Substitutions in a minibinder against a KEN domain-containing protein

The target was a KEN domain-containing protein from Clupeocephala, possibly a single domain of it: MAKETLDKIGSGYKRSSDIQVAGMLVYYILSGGHHPFEDPLDPEKRPTVEETLDHPLFWKPHRRVEYLRTVGNEEEVGKYRDADPELLEDLKQRAMAKTFCQWRSKFLSDLMKKMDGKKPYPENMLGLLRFIRNLHEHYAEDLESVDLMKMFPDLFGCVYMLAKKQGWNSRPGLKNMFQRDLSS

The starting design was an 89-residue minibinder: SLKAKQMAVYPKVAASPYLRDILYNLLQGLADYQRAPDDDLAAQRRALTQIVKQLRLLKRGLKDSVYAGEIKRILRMFQDAKAEVEAAM

Backbone model:
Amino acid sequence: MAKETLDKIGSGYKRSSDIQVAGMLVYYILSGGHHPFEDPLDPEKRPTVEETLDHPLFWKPHRRVEYLRTVGNEEEVGKYRDADPELLEDLKQRAMAKTFCQWRSKFLSDLMKKMDGKKPYPENMLGLLRFIRNLHEHYAEDLESVDLMKMFPDLFGCVYMLAKKQGWNSRPGLKNMFQRDLSS
Amino acid sequence: SLKAKQMAVYPKVAASPYLRDILYNLLQGLADYQRAPDDDLAAQRRALTQIVKQLRLLKRGLKDSVYAGEIKRILRMFQDAKAEVEAAM
Repeated sequence: MAKETLDKIGSGYKRSSDIQVAGMLVYYILSGGHHPFEDPLDPEKRPTVEETLDHPLFWKPHRRVEYLRTVGNEEEVGKYRDADPELLEDLKQRAMAKTFCQWRSKFLSDLMKKMDGKKPYPENMLGLLRFIRNLHEHYAEDLESVDLMKMFPDLFGCVYMLAKKQGWNSRPGLKNMFQRDLSS
Repeated sequence: SLKAKQMAVYPKVAASPYLRDILYNLLQGLADYQRAPDDDLAAQRRALTQIVKQLRLLKRGLKDSVYAGEIKRILRMFQDAKAEVEAAM
């Protein structure tokens, strides 16, 4: 082969290798610190750089809010007053030291009084998710003055990791959120 | 513990528009570098300049994390790649 052809092949290999190393770093950060040996190391199962750009953390604020609302429709969230004790314990651990740990005081008292009715929403993550869902479904006027992404900067990431662990993202209600056509 | 420090990095990124933008811009730079034609050294240098810039920012933003050493090594890798491209120009 000509020297120019060999140089191009060598340059392409090194460039591709460097890109893979950096892409792997970003993947580990976004996956919550997964050890390489615990994830599939098969290159065909690892997201490309282009696919990593579609990661939910890079979604626009409107799409992230829609995801939170849609998670509120999951059966486990609808059962927020009679939740599985094992799920409640997992959620307690996830909410520790987060901006949404004591979420009720972050909303206006008049709104909370209206939303609570006869039974207050529990001060936990399931209560918050169901509250967000019901706010969207039934109180659209009040929603316009609420900026969930500003109020709870760490909520979306936490909920995404919960839903991923629970397998909810593959369910019919949520899987449509991961289609590129929805990003527009 | 090391495990706790690893798990703490994702929530920090998820809560920080600044860190999320750095990761996004780094990925964009990597995509641009991947797409740059082999014979377009100017395009390669532009992509590498962005990659190095974002890696320096990431190094600063995650300096206390378990990833600090890996970020530093990868930054050196792309600095060297940029120097090679510039030397070929």

The site was a largely helical surface with a hydrophobic middle. Binder helix 2 laid Leu23, Leu26 and Leu27 across target Val26 and its surroundings, including target Ile29, Leu53 and Phe58. Helix 4 covered the strip from target Asp18 to Ile29, and helix 1 placed Tyr10 beside target Leu30, Leu57 and Met161. At the polar edge, binder Tyr33, Ala36 and Asp38 gathered around target Arg15.

All structures and binding effects described here were computed, and none was measured. Each mutant was built on and compared with the parent, the best design up to that point. Residues belong to the binder unless marked as the target's.

The p.Val13Tyr/p.Gln34Val mutant's predicted affinity for the target decreased. Val13 in helix 1 had rested against target Ile29, whereas the tyrosine found no stable partner. Val34 in helix 2 kept the glutamine's contact with target Ile19, but Leu30 lost that residue and Tyr67 lost target Leu25. The ring may have been too bulky for position 13, although the two substitutions were not separated.

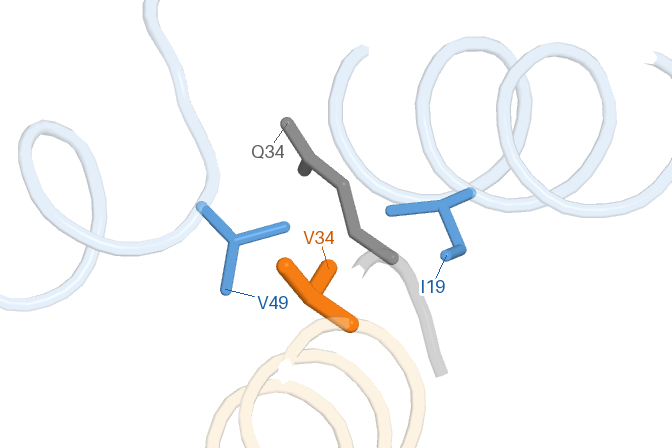
Close-up of p.Gln34Val, with the old side chain in gray, the new one in orange, and target Ile19 and Val49 in blue. These views use one predicted model apiece and draw its polar contacts as dashes; a bond that most other predictions lack is treated as absent in the text.

For p.Tyr10His/p.Ile74Phe, the prediction was a loss in affinity. Tyr10 had nestled among target Leu30, Gly32, Leu57, Gly157 and Met161. The histidine held none of them, and the binder shifted on the target. Phe74 in helix 4 retained target Val21, Ala22 and Leu25, though Met77 lost target Val21. A smaller, more polar ring plausibly suited the Tyr10 pocket poorly, but the phenylalanine could also have contributed.

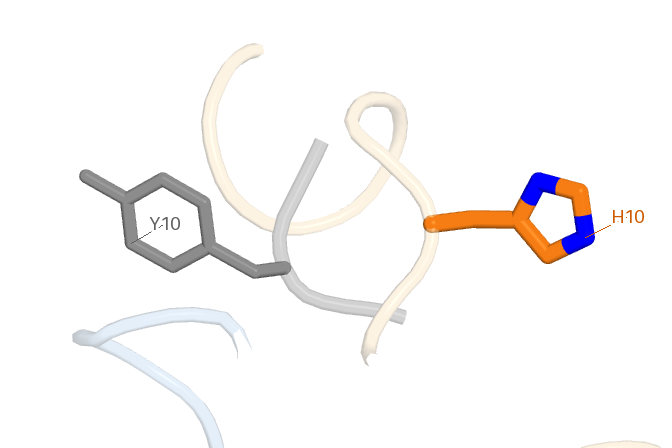
Close-up of p.Tyr10His, with the old binder overlaid on the new pose and no target residue near enough to draw.

The modelled outcome of p.Tyr24Thr/p.Tyr33His was weaker engagement of the target. In helix 2, Tyr24 had spanned target Leu53 and Phe58, and the shorter threonine reached only the latter. His33 preserved the backbone hydrogen bond to target Arg15 and the packing against target Arg15 and Ile19, while Tyr10 lost target Gly32. Reduced hydrophobic coverage at position 24 was one possible cause.

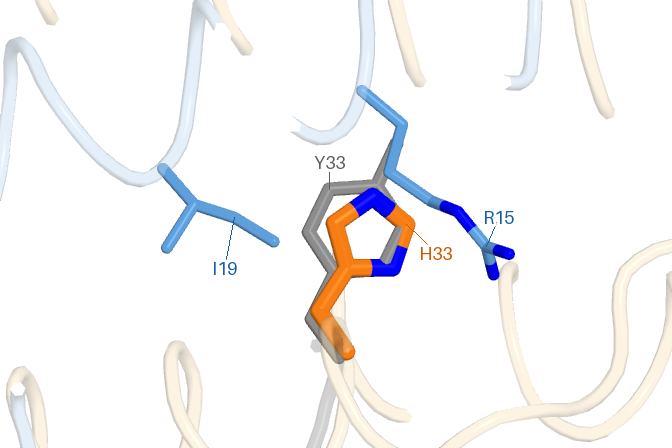
Close-up of p.Tyr33His beside target Arg15 and Ile19.

Predicted binding after p.Tyr67Ile remained comparable. The isoleucine in helix 4 kept target Tyr28 and Ile29 but gave up target Leu25, while Met7 gained target Gly33 and Val9 gained target Ile29. An aromatic ring therefore seemed dispensable here. The substitution was not kept.

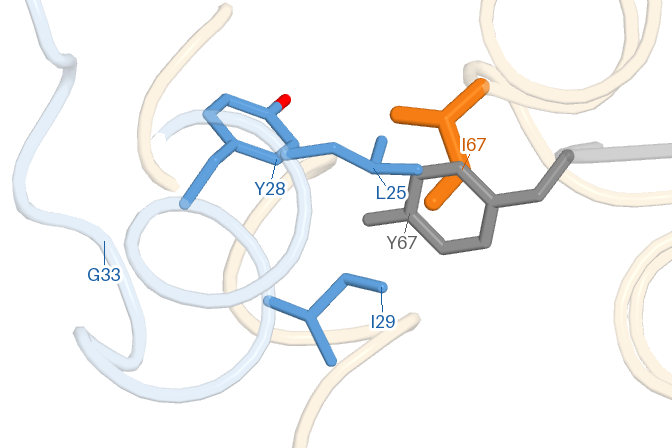
Close-up of p.Tyr67Ile with target Leu25, Tyr28, Ile29 and Gly33.

Computationally, the binder carrying p.Ala15Ser/p.Ile74Val bound comparably to the parent. Ser15 in helix 1 stayed on target Asp154 but left target Pro153, and Val74 kept target Ala22 and Leu25 but fell short of target Val21. Tyr67 also lost target Leu25. New contacts from Leu23 to target Leu30 and from Leu62 to target Ile29 may have compensated. The parent was unchanged.

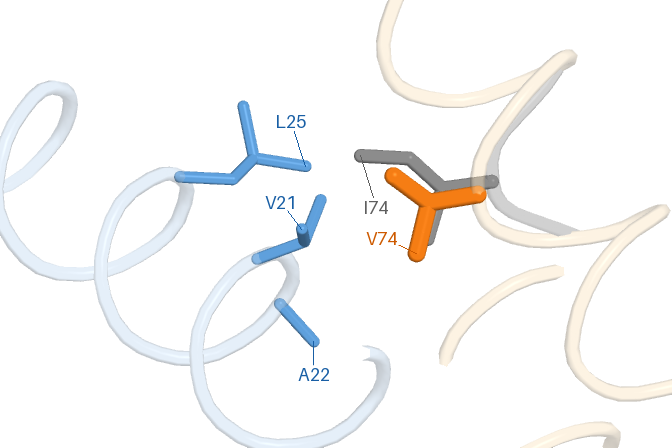
Close-up of p.Ile74Val with target Val21, Ala22 and Leu25.

The p.Gln34Val/p.Phe78Trp mutant's predicted affinity decreased sharply. Gln34 had lain against target Ile19, and Phe78 in helix 4 against target Asp18 and Ala22. The mutant could not be placed reliably, so its contacts were unknown. Tryptophan might have been too large so close to the target helix, but Val34 had also appeared in an earlier weakened mutant and could not be cleared.

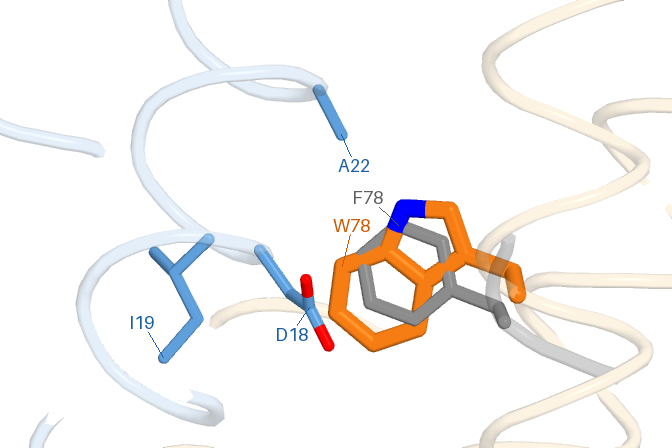
Close-up of p.Phe78Trp with target Asp18, Ile19 and Ala22.

For p.Leu23Tyr/p.Asp38Gln, the prediction was a large loss in affinity, with no dependable binding arrangement. Leu23 had sat among target Val26, Ile29 and Phe58, and the loop residue Asp38 had formed a salt bridge with target Arg15. A bulky, hydroxyl-bearing ring could have crowded the hydrophobic patch, and glutamine removed the bridging charge. Either or both could have been responsible.

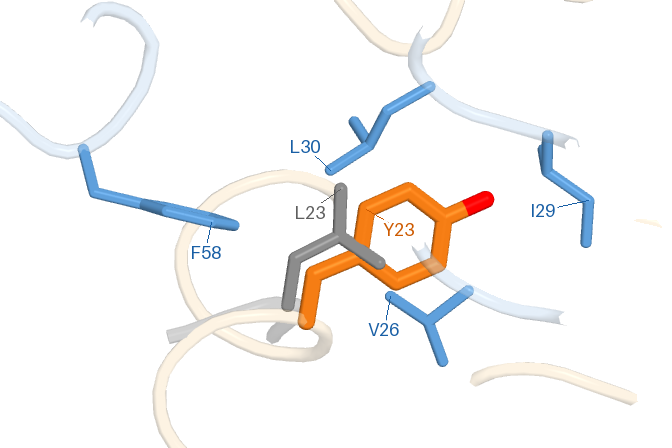
Close-up of p.Leu23Tyr with target Val26, Ile29, Leu30 and Phe58.

The modelled outcome of p.Gln6Arg/p.Tyr67Phe was a large improvement in engagement. Gln6 in helix 1 had only grazed target Gly32 and Gly33, whereas the longer arginine lay against target Tyr28 and hydrogen-bonded to it. Phe67 kept target Leu25, Tyr28 and Ile29 while shedding a hydroxyl. Added reach and a less polar ring were both plausible benefits, and neither was tested alone. This mutant became the parent.

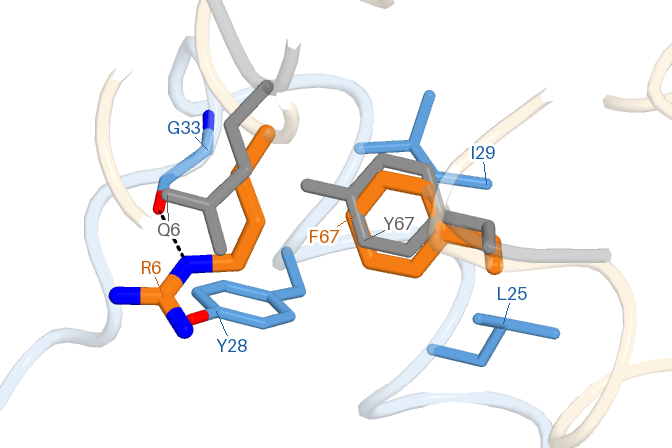
Close-up of p.Gln6Arg/p.Tyr67Phe with target Leu25, Tyr28, Ile29 and Gly33.

Predicted binding after p.Arg20Pro deteriorated severely. Arg20 in helix 2 had leaned on target Leu57, despite the nearby positive charge of target Arg64. Proline removed that repulsion but only brushed target Leu57 and Phe58, and Tyr10 lost a hydrogen bond to the backbone of target Gly157. The arginine's packing may have outweighed its charge penalty, or proline may have distorted the helix. Arg20 stayed.

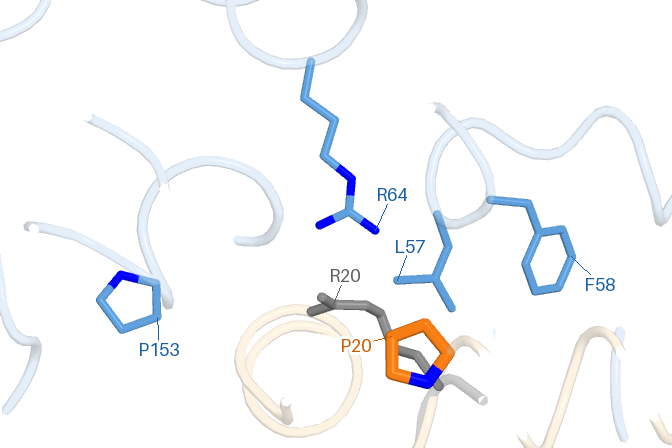
Close-up of p.Arg20Pro with target Leu57, Phe58, Arg64 and Pro153.

Computationally, the binder carrying p.Pro11Tyr bound more favorably than the parent. Pro11 in helix 1 had scarcely reached target Lys98. The tyrosine packed against target Lys98 and Cys158, and Met7 gained target Gly32 and Met161. The ring probably covered unused surface, and removing proline may also have helped the helix settle. This mutant became the parent, with Arg6 and Phe67 retained.

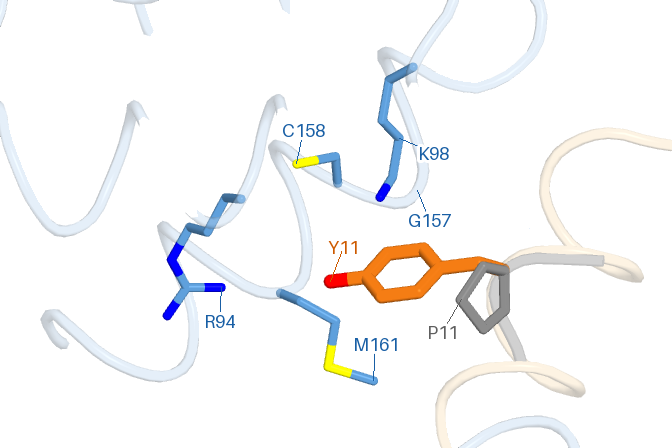
Close-up of p.Pro11Tyr with target Arg94, Lys98, Gly157, Cys158 and Met161.

The p.Ile74Leu mutant's predicted affinity was maintained. Leucine met target Val21, Ala22 and Leu25 just as isoleucine had, although Met77 slipped off target Val21. Side-chain branching appeared to matter little here, and the parent kept Ile74.

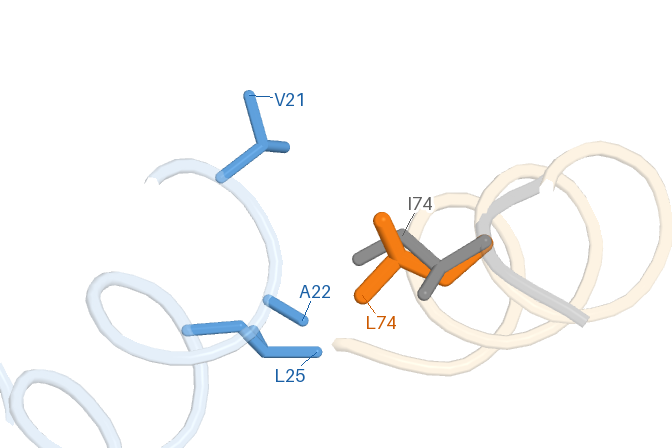
Close-up of p.Ile74Leu with target Val21, Ala22 and Leu25.

For p.Ile74Thr, the prediction was no real difference in affinity. Threonine held target Ala22 and Leu25 but not target Val21, while Ile71 picked up target Leu25. Tolerance of a small, partly polar residue suggested that position 74 did not need to reach target Val21. The parent stood.

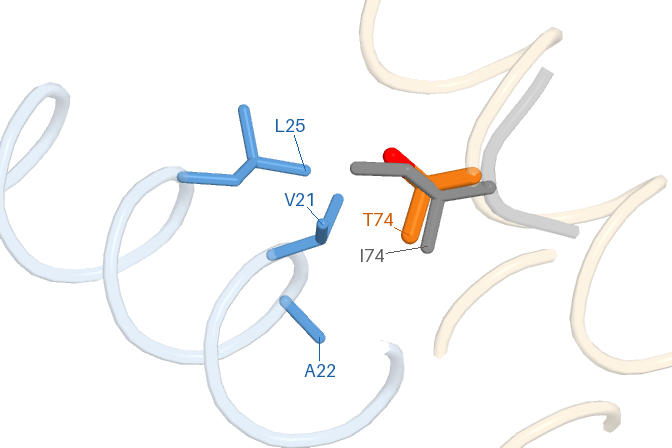
Close-up of p.Ile74Thr with target Val21, Ala22 and Leu25.

The modelled outcome of p.Gln44Glu was essentially unchanged engagement. Gln44 in helix 3 had been at the fringe of target Arg15, and glutamate formed a salt bridge with it. That arginine already paired with Asp38, so a second acid may have gained too little to repay the cost of shedding water. It was not adopted.

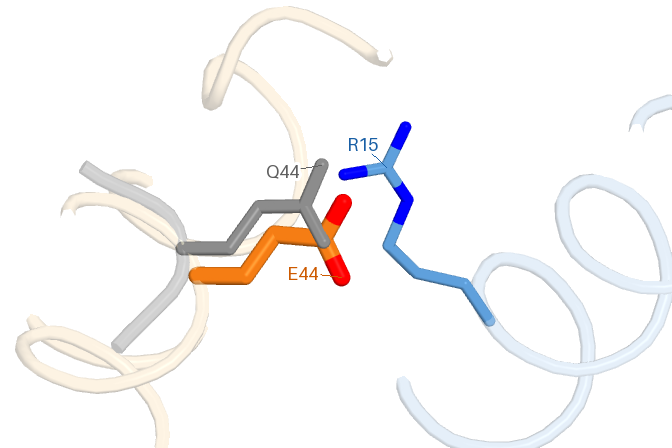
Close-up of p.Gln44Glu beside target Arg15.

Predicted binding after p.Phe67Tyr/p.Ile74Val remained comparable, and the parent was retained. Tyr67 kept target Tyr28 and Ile29, lost target Leu25 and hydrogen-bonded to the backbone of target Tyr28. Val74 again missed target Val21. The tolerated return of tyrosine hinted that Arg6 had mattered more in the earlier gain, though the differences at positions 11 and 74 left that unproven.

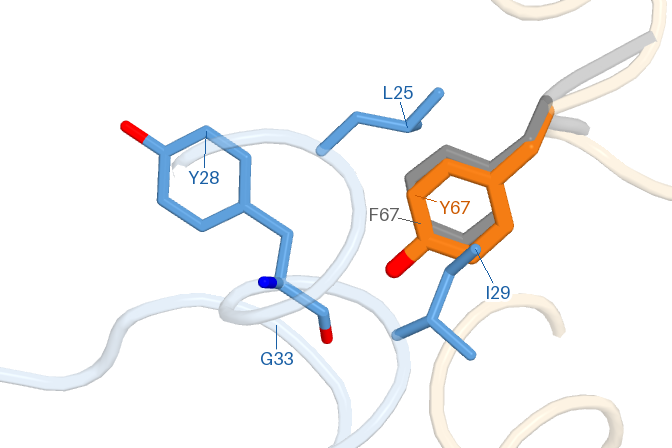
Close-up of p.Phe67Tyr with target Leu25, Tyr28, Ile29 and Gly33.

Computationally, the binder carrying p.Ala31Met/p.Gln34Asp bound about as well as the parent. Ala31 in helix 2 had hardly met target Val49 and Glu50, whereas methionine lay across both and target Leu53. Asp34 stayed against target Ile19. The extra packing either added little or was offset by placing a charge beside a hydrophobic residue. Neither substitution was carried forward.

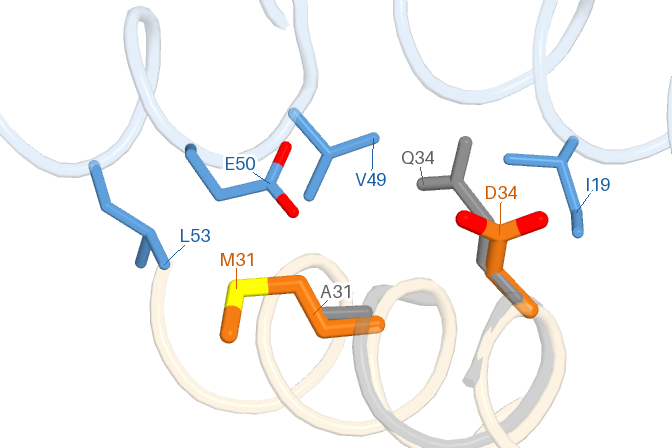
Close-up of p.Ala31Met/p.Gln34Asp with target Ile19, Val49, Glu50 and Leu53.

The p.Leu30Gly mutant's predicted affinity was maintained. Leu30 in helix 2 had covered target Ile19, Ala22 and Val49, and glycine only skimmed the first. Gln34 exchanged target Ile19 for a backbone hydrogen bond to target Arg15 and a hydrogen bond to target Ser16. Asp38 gained target Ser11, and Ile74 lost target Ala22. These polar gains may have compensated, but the contacts did not fully explain why losing a leucine cost so little. The parent kept Leu30.

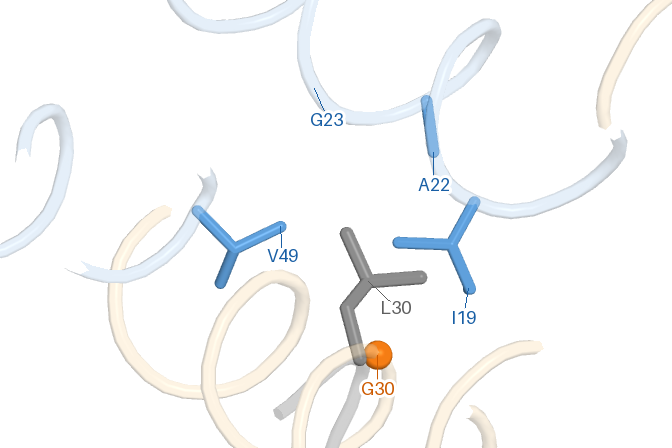
Close-up of p.Leu30Gly with target Ile19, Ala22, Gly23 and Val49.

The best design overall was p.Gln6Arg/p.Pro11Tyr/p.Tyr67Phe, predicted to bind far better than the start: SLKAKRMAVYYKVAASPYLRDILYNLLQGLADYQRAPDDDLAAQRRALTQIVKQLRLLKRGLKDSVFAGEIKRILRMFQDAKAEVEAAM

Its interface was modelled with confidence. In that model Arg6 rested on target Gly33, so its earlier hydrogen bond to target Tyr28 was not a constant feature. Tyr10 and Arg20 hydrogen-bonded to the backbones of target Gly157 and Leu57, respectively.

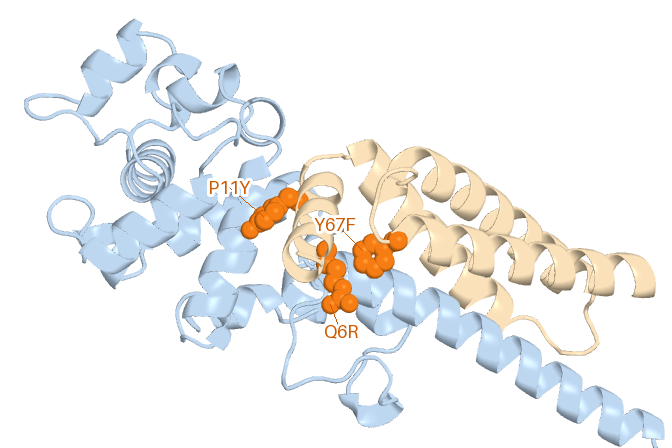
The whole final complex, with the target in pale blue, the binder in pale orange, and side chains that differ from the start as orange spheres.

The predictions favored a binder that kept the hydrophobic middle covered and extended the contacts of helix 1. That meant tyrosine at 10 in the pocket by target Leu57 and Met161, tyrosine at 11 against target Lys98 and Cys158, and Arg6 together with Phe67, although position 67 also accepted tyrosine or isoleucine. Leu23, Tyr24 and the unvaried Leu27 carried the central packing, flanked by Arg20, Phe78 and the Asp38 bridge to target Arg15. Position 74 tolerated isoleucine, leucine, valine or threonine, position 30 tolerated glycine, and a second acid near target Arg15 brought no clear benefit. The predictions most directly disfavored proline at 20. On the weaker evidence of paired substitutions, they also argued against larger aromatics at 13, 23, 74 and 78, smaller polar residues at 10, 24 and 33, valine at 34, and loss of the charge at 38.